Scientist: The target is a DUF305 domain-containing protein from Comamonadaceae: MSGAGMDMKGMDMKGMMKDNNDKMSSMQMTGNVDVDFAMMMRIHHLGAIDMAQAELKDGKAPEMRKMAQNIIAAQKKEIAQLDKFLAKNGHPVDKMSK

The starting antibody Fv, numbered sequentially along each chain, is: VH: QVQLQESGPGLVKPSETLSLTCTVSGFSISLSSWHWVRQAPGKGLEWLGVIQLSVLAIYNTPFTSRLTISVDTSKNQFSLKLSSVTAADTAVYYCARLSGRSLDHWGQGTLVTVSS VL: EIVLTQSPDFQSVTPKEKVTITCRASQSVSNYLHWYQQKPDQSPKLLIKHASTLESGIPSRFSGSGSGTDFTLTINSLEAEDAATYYCQQSKILPSTFGQGTKLEIK

The predicted pose of the binder on its target:
Amino acid sequence: MSGAGMDMKGMDMKGMMKDNNDKMSSMQMTGNVDVDFAMMMRIHHLGAIDMAQAELKDGKAPEMRKMAQNIIAAQKKEIAQLDKFLAKNGHPVDKMSK
Amino acid sequence: QVQLQESGPGLVKPSETLSLTCTVSGFSISLSSWHWVRQAPGKGLEWLGVIQLSVLAIYNTPFTSRLTISVDTSKNQFSLKLSSVTAADTAVYYCARLSGRSLDHWGQGTLVTVSS
Amino acid sequence: EIVLTQSPDFQSVTPKEKVTITCRASQSVSNYLHWYQQKPDQSPKLLIKHASTLESGIPSRFSGSGSGTDFTLTINSLEAEDAATYYCQQSKILPSTFGQGTKLEIK
């Protein structure tokens, strides 16, 4: 039941940017600058990855496709760093009960 | 058409754990932030906590040792557990969606009574 | 924690009159201040978001003003159905907080 009315993988680039902006406005600040930065940068990076994946799906220019590959690799690495920080400095979230 | 519905036992014994689930329809739980708010009989609204984008939970200070908010994205649900309850935890419990920094959709609320 | 103090706690009012409710924040919340209406045995309902923006479906007799620390909810020409408890809420910074509420009754 991904997206309860929204399919992120089927959207064009304009729709991906709107989704990312909606996520930004759907969180609140904690007042801890580091935690707030990490959450916002995580959202930005996920959006950049989605756009880069769309380039790899439909893009034809070799230099843009190469740039997209580099973005995905770099942003995934940074998301892992952001997630480690958030795990240390936030509260655990139980995502599965079984 | 976003709808939220609280569910769970309406009666909980003192010292046990209060457990509630909010089921969301018409919107993906991973795309927003989801709040728990309660209201003791005759009293005002008390903010309990939030789960933001299925990633980060933030709890109100008095509840940090007793409260857990969790999410099950496959069922489009988020849950509340409040341990070691007393009569002071008797309240109507609401779930609500944050959109544009305001709570624009609320569940109908469910009364939980803590009775010895 | 940002404390929101509403005034008055209670007001008995005559239909057709203008009602003013205030909310004062202990520190600036910019325009991240929202107003909710709660009728007996009902969930809160969003009336006004971001200090002054009327939520869709809310009658135009409701309006909000203010910024920073001092905010006002106004009901022009009160109707009987407006008997309820009104709450302000700030969403600038977690933990989110509510005012203590203002109960309006109709004479």

Colleague: Nothing here is measured; all structures and effects on binding are a model's predictions.

Scientist: What happens with heavy-chain Tyr59 to Pro and light-chain Ser91 to Arg?

Colleague: The pair is expected to hurt. Tyr59 originally rests against target His91, and the Ser91 backbone hydrogen-bonds to target Gln28. The variant cannot be placed reliably, so its contacts offer no explanation.

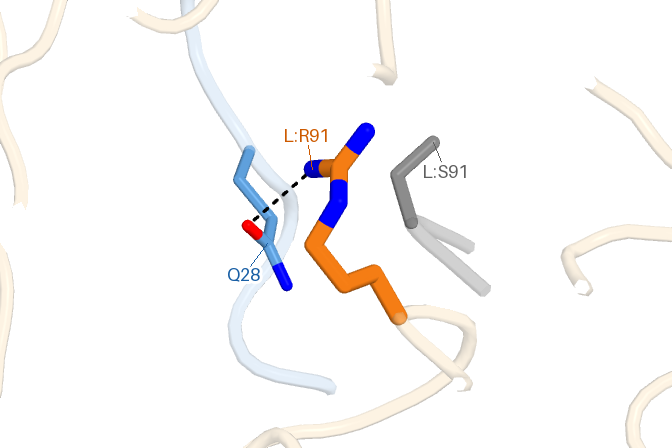
Light-chain Ser91 to Arg beside target Gln28, with the old side chain gray, the new orange and target residues blue. These views use one predicted model apiece and draw its polar contacts as dashes; the text counts only contacts that most of the models share.

Scientist: And heavy-chain Ser28 to Val with light-chain Ile93 to Leu?

Colleague: This round is predicted to boost binding and becomes the running best. Position 93 trades target Thr30 and Gly31 for Met29, plausibly a better hydrophobic partner, while Val28 makes no lasting contact. Heavy-chain Leu56 also gains packing against target Val35.

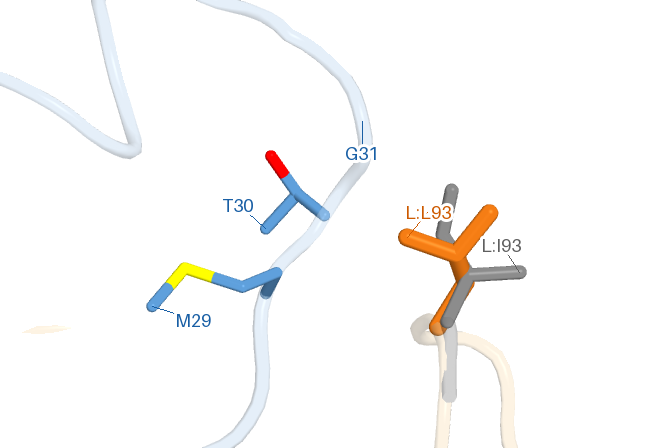
Light-chain Ile93 to Leu near target Met29, Thr30 and Gly31.

Scientist: What about heavy-chain Leu31 to Ser and Leu53 to Phe?

Colleague: They are expected to enhance affinity greatly, and both carry forward. Phe53 keeps leucine's contacts with target Met39 and Ile43 and adds Lys23 and Ser26, suggesting that the broad ring fills this helical surface better. Position 31 only grazes the target either way, though its contribution isn't isolated.

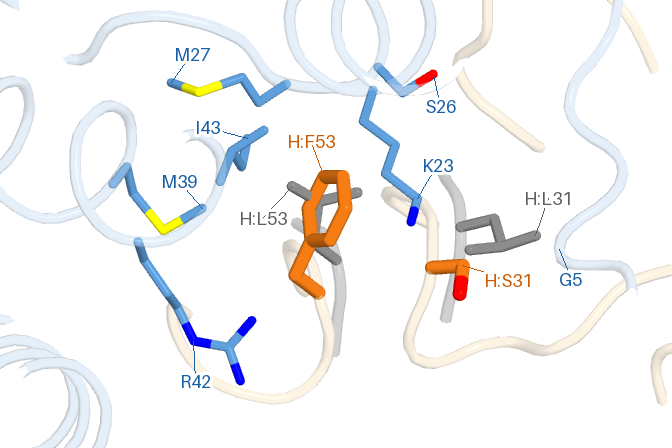
Heavy-chain Leu53 to Phe and Leu31 to Ser near target Lys23, Ser26, Met39 and Ile43.

Scientist: Next, heavy-chain Phe53 to Gly and Ala57 to Gly?

Colleague: That is predicted to diminish binding sharply. The ring's packing disappears, and position 57 loses its backbone hydrogen bond to target His91. The glycines probably leave a gap and loosen the loop.

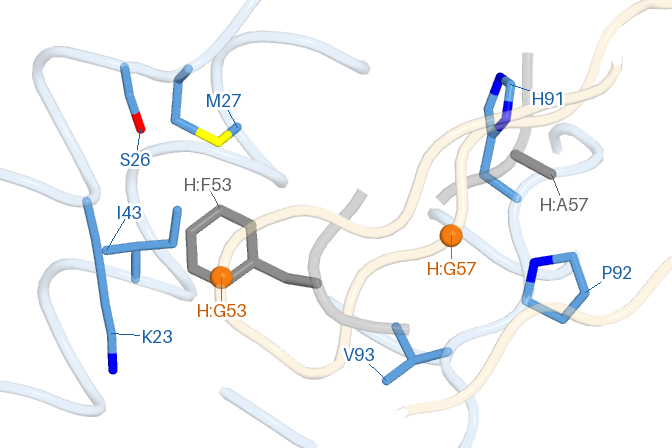
Heavy-chain Phe53 to Gly and Ala57 to Gly near target Lys23, Ile43 and His91.

Scientist: How about heavy-chain Ile58 to Leu, Tyr59 to Thr and Leu98 to Ile, with light-chain Ser96 to Asn?

Colleague: Together they are expected to reduce affinity. Thr59 hydrogen-bonds to target His91 but lacks tyrosine's packing against His91 and Pro92. Leu58 loosens from target Thr30, and Ile98 loses target Met27. A new hydrogen bond from Asn96 to target Gln28 apparently cannot compensate.

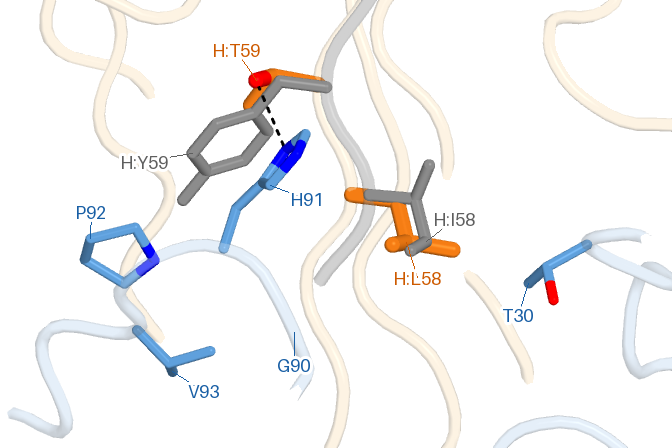
Heavy-chain Tyr59 to Thr and Ile58 to Leu near target Thr30, His91 and Pro92.

Scientist: What do heavy-chain Gln52 to Ile and Leu98 to His do?

Colleague: They are expected to hurt badly. Ile52 reaches target Met39 but cannot reproduce glutamine's hydrogen bond to the target's Gln28 backbone. His98 bonds to the target's Ser26 backbone, yet both positions give up target Met27, which may be the costly loss.

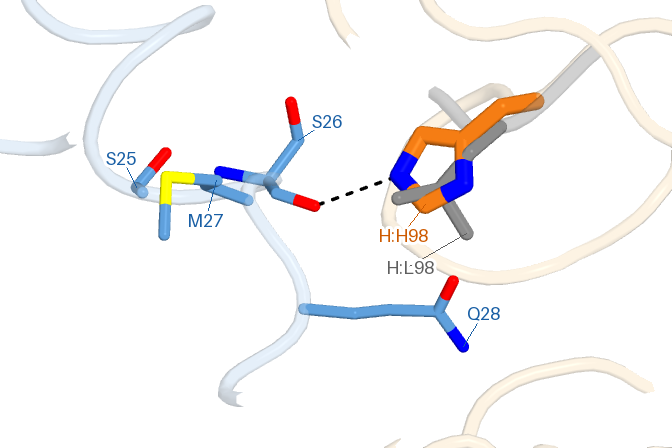
Heavy-chain Leu98 to His near target Ser26, Met27 and Gln28.

Scientist: And heavy-chain Phe53 to Ser with Ala57 to Ser?

Colleague: These substitutions are expected to reduce affinity substantially. Ser57 preserves the backbone bond to target His91, while Ser53 merely brushes the surface. That points toward the missing ring as the likelier cause.

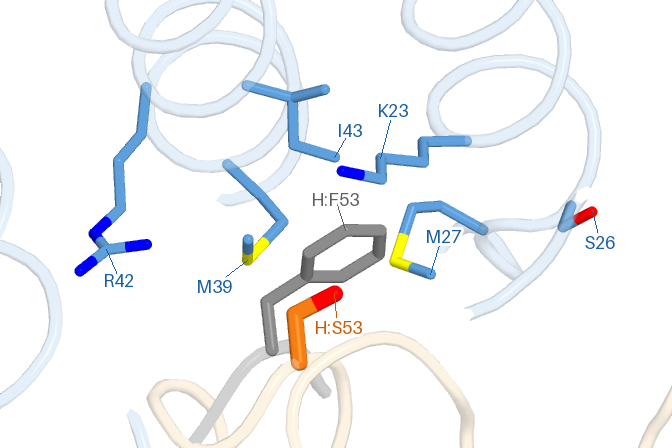
Heavy-chain Phe53 to Ser near target Met27, Met39 and Arg42.

Scientist: What of heavy-chain Ser33 to Asp and light-chain Ser96 to Thr?

Colleague: The combination is predicted to diminish binding greatly. Position 33 loses its hydrogen bonding to the target's Ser26 backbone, where a larger, charged side chain may fit poorly. Position 96 skims target Gln28 before and after.

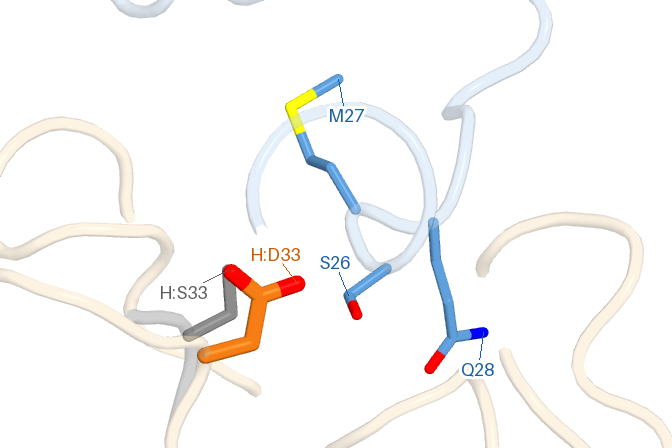
Heavy-chain Ser33 to Asp near target Ser26, Met27 and Gln28.

Scientist: Then heavy-chain His35 to Ser and Ser54 to Asp?

Colleague: This round is expected to hurt considerably. Position 54 loses its backbone hydrogen bond to target Lys95, and position 35 its faint contact with target Gln28. The antibody shifts, and heavy-chain Phe53 comes off target Met39 and Ile43.

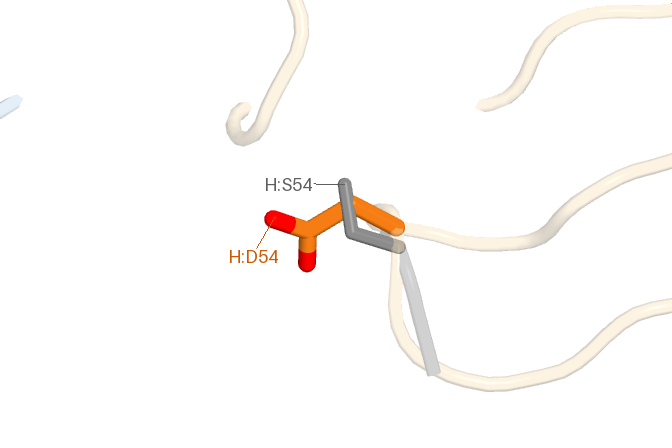
Heavy-chain Ser54 to Asp, with the old binder overlaid on the new pose and no target residue near enough to draw.

Scientist: How do heavy-chain Gly26 to Ile, Phe27 to Val and Ser31 to Gln fare with light-chain Leu93 to Tyr?

Colleague: They are expected to reduce affinity steeply. Gln31 hydrogen-bonds to target Lys23, but Val27 loses the ring's packing against target Ala4 and Gly5, Tyr93 loses target Met29, and the pose moves. Heavy-chain position 26 stays out of contact.

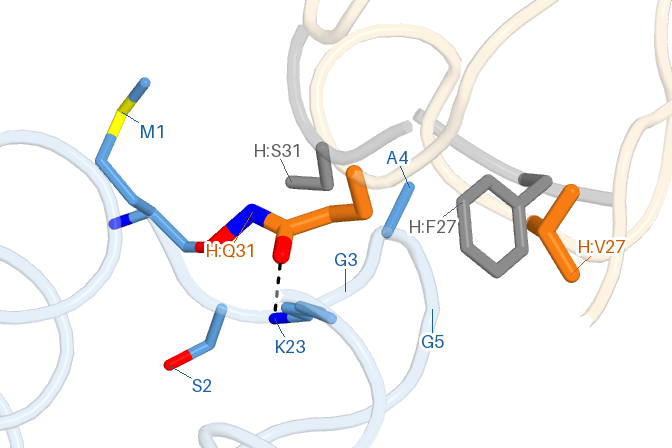
Heavy-chain Ser31 to Gln and Phe27 to Val near target Ala4, Gly5 and Lys23.

Scientist: And heavy-chain Phe27 to Ile, Phe53 to Arg and Arg101 to Lys, plus light-chain Ser96 to Ile?

Colleague: That set is predicted to diminish binding severely. In a shifted pose, Arg53 leaves target Met39 and Ile43, hydrophobic residues that probably suit its charge poorly. Ile27 disengages, and Lys101 loses arginine's bonds to the target backbone at Met24, Ser25 and Met27. Position 96 remains marginal.

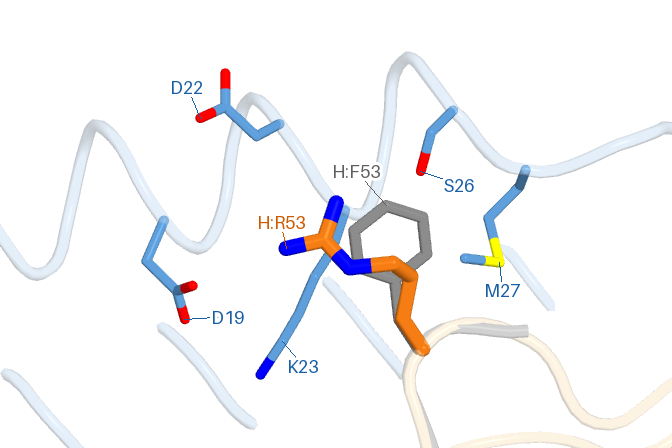
Heavy-chain Phe53 to Arg near target Lys23 and Met27, with the old binder overlaid on the new pose.

Scientist: What about heavy-chain Phe27 to Tyr and light-chain Leu93 to Thr?

Colleague: They are expected to hurt a great deal. Tyr27 lets go of target Ala4 and Gly5, and Thr93 of target Met29. Each brings a hydroxyl to a nonpolar contact, which may explain the loss.

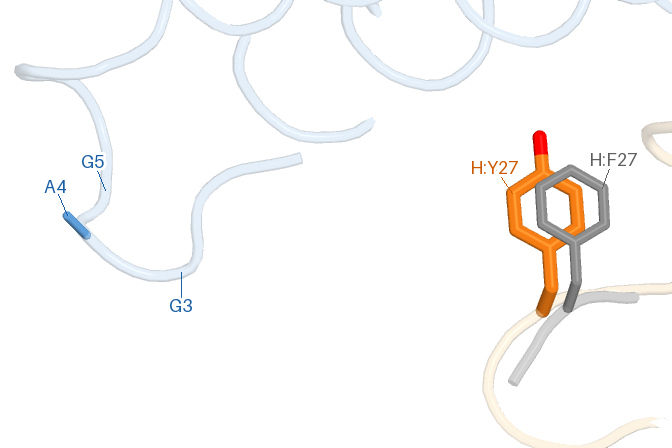
Heavy-chain Phe27 to Tyr near target Gly3, Ala4 and Gly5.

Scientist: Next, heavy-chain Gly100 to Glu with light-chain Ser91 to Gly, Lys92 to Arg and Ser96 to Thr?

Colleague: Predicted binding is essentially unchanged, so the running best stands. Glu100 and Gly91 retain hydrogen bonds to target Ser25 and Gln28, respectively. These use the antibody's backbone, which probably explains the tolerance. Positions 92 and 96 stay peripheral.

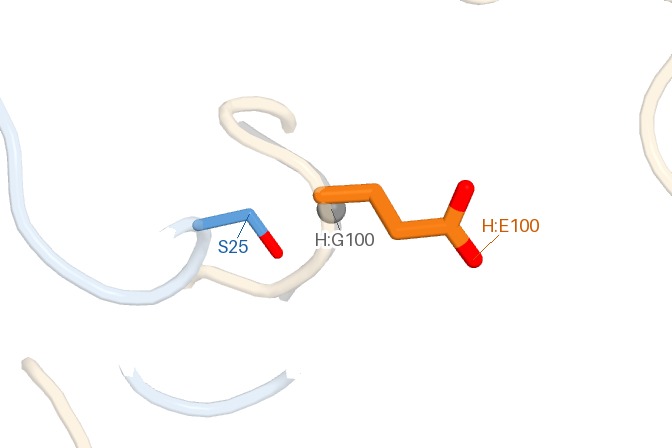
Heavy-chain Gly100 to Glu beside target Ser25.

Scientist: How about heavy-chain Ser31 to Glu and Arg101 to Tyr, with light-chain Gln90 to Asn and Ser91 to Gly?

Colleague: This round is expected to help and becomes the running best. Glu31 turns a glancing contact with target Lys23 into a salt bridge. Tyr101 holds target Ser25 despite losing the bonds to Met24 and Met27. Gly91 keeps its bond to target Gln28, which Asn90 now brushes. Charge pairing is a plausible contributor, but no substitution can be credited alone.

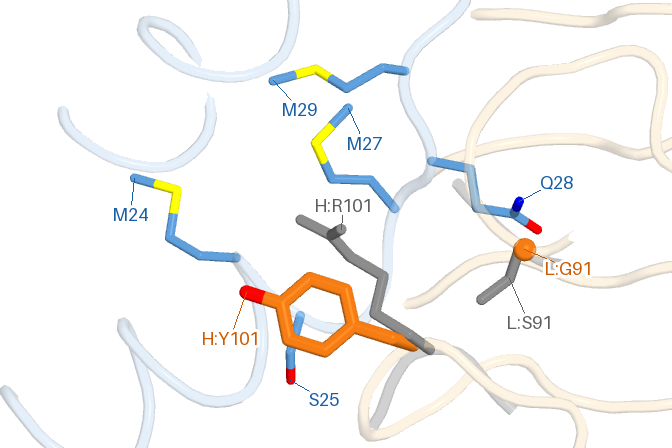
Heavy-chain Arg101 to Tyr and light-chain Ser91 to Gly near target Ser25 and Gln28.

Scientist: And heavy-chain Gln52 to Tyr, Ser54 to Asp and Val55 to Ile, with light-chain Asn90 to Asp?

Colleague: They are expected to reduce affinity drastically. Beforehand, Gln52 engages target Met27 and Gln28, Ser54 bonds to target Lys95, Val55 lies against target Arg42, and Asn90 is peripheral. No dependable pose emerges afterward, so the cause remains unclear.

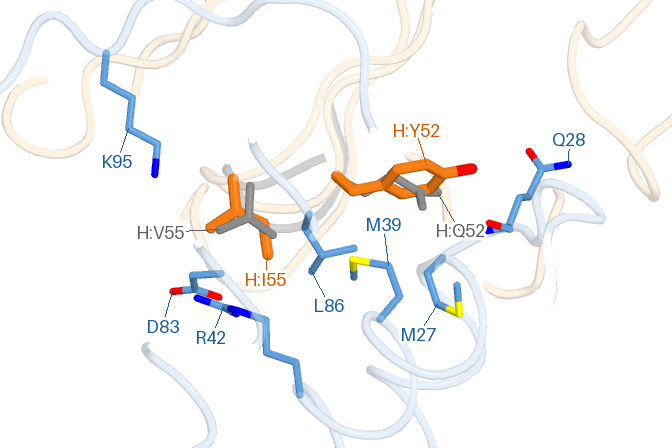
Heavy-chain Val55 to Ile and Gln52 to Tyr near target Met27, Gln28 and Arg42, overlaid on the earlier pose.

Scientist: What happens with heavy-chain Glu31 to Lys and Ser54 to Gly?

Colleague: The pair is predicted to diminish binding strongly. Lys31 abandons target Lys23 for Asp19 and Met6, while Gly54 loses the bond to target Lys95. Charge repulsion and a more flexible loop could both drive the accompanying shift in pose.

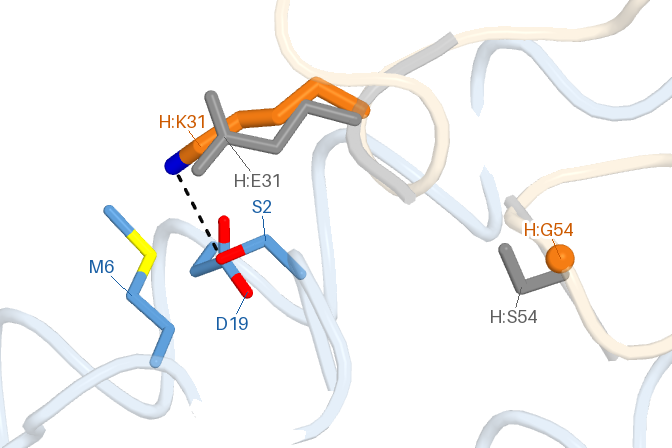
Heavy-chain Glu31 to Lys and Ser54 to Gly near target Met6 and Asp19, with the old binder overlaid on the new pose.

Scientist: Which design is best overall?

Colleague: The one with heavy-chain Val28, Glu31, Phe53 and Tyr101 and light-chain Asn90, Gly91 and Leu93, which is predicted to bind far better than the start: VH: QVQLQESGPGLVKPSETLSLTCTVSGFVISESSWHWVRQAPGKGLEWLGVIQFSVLAIYNTPFTSRLTISVDTSKNQFSLKLSSVTAADTAVYYCARLSGYSLDHWGQGTLVTVSS VL: EIVLTQSPDFQSVTPKEKVTITCRASQSVSNYLHWYQQKPDQSPKLLIKHASTLESGIPSRFSGSGSGTDFTLTINSLEAEDAATYYCQNGKLLPSTFGQGTKLEIK

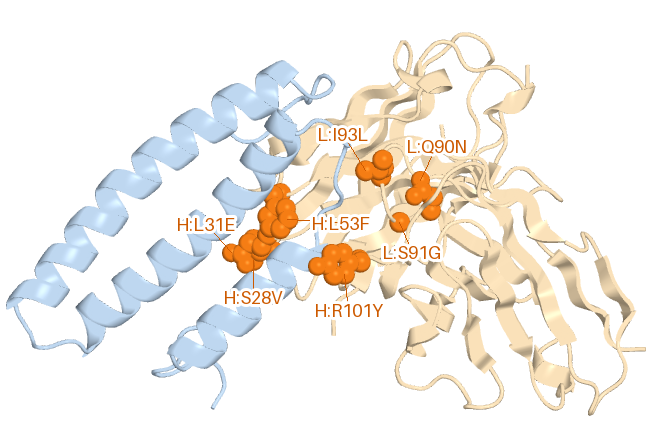
The final complex, with the target pale blue, the binder pale orange and side chains that differ from the start as orange spheres.

Scientist: So what does this target want from a binder?

Colleague: On the heavy chain, the predictions favor phenylalanine at 53 against target Met39 and Ile43, an acidic residue at 31 facing target Lys23, and a small serine at 33 beside target Ser26. They favor Gln52 and Leu98 around target Met27, Tyr59 against target His91 and Pro92, and keeping Phe27 and Ser54. On the light chain, hydrophobic Leu93 suits target Met29, and position 91 can be serine or glycine.

They disfavor small or charged residues at heavy-chain 53, aspartate at heavy-chain 33 or 54, lysine at heavy-chain 31, and hydroxyl-bearing residues at light-chain 93. Since every round combines substitutions, each of these preferences is an inference.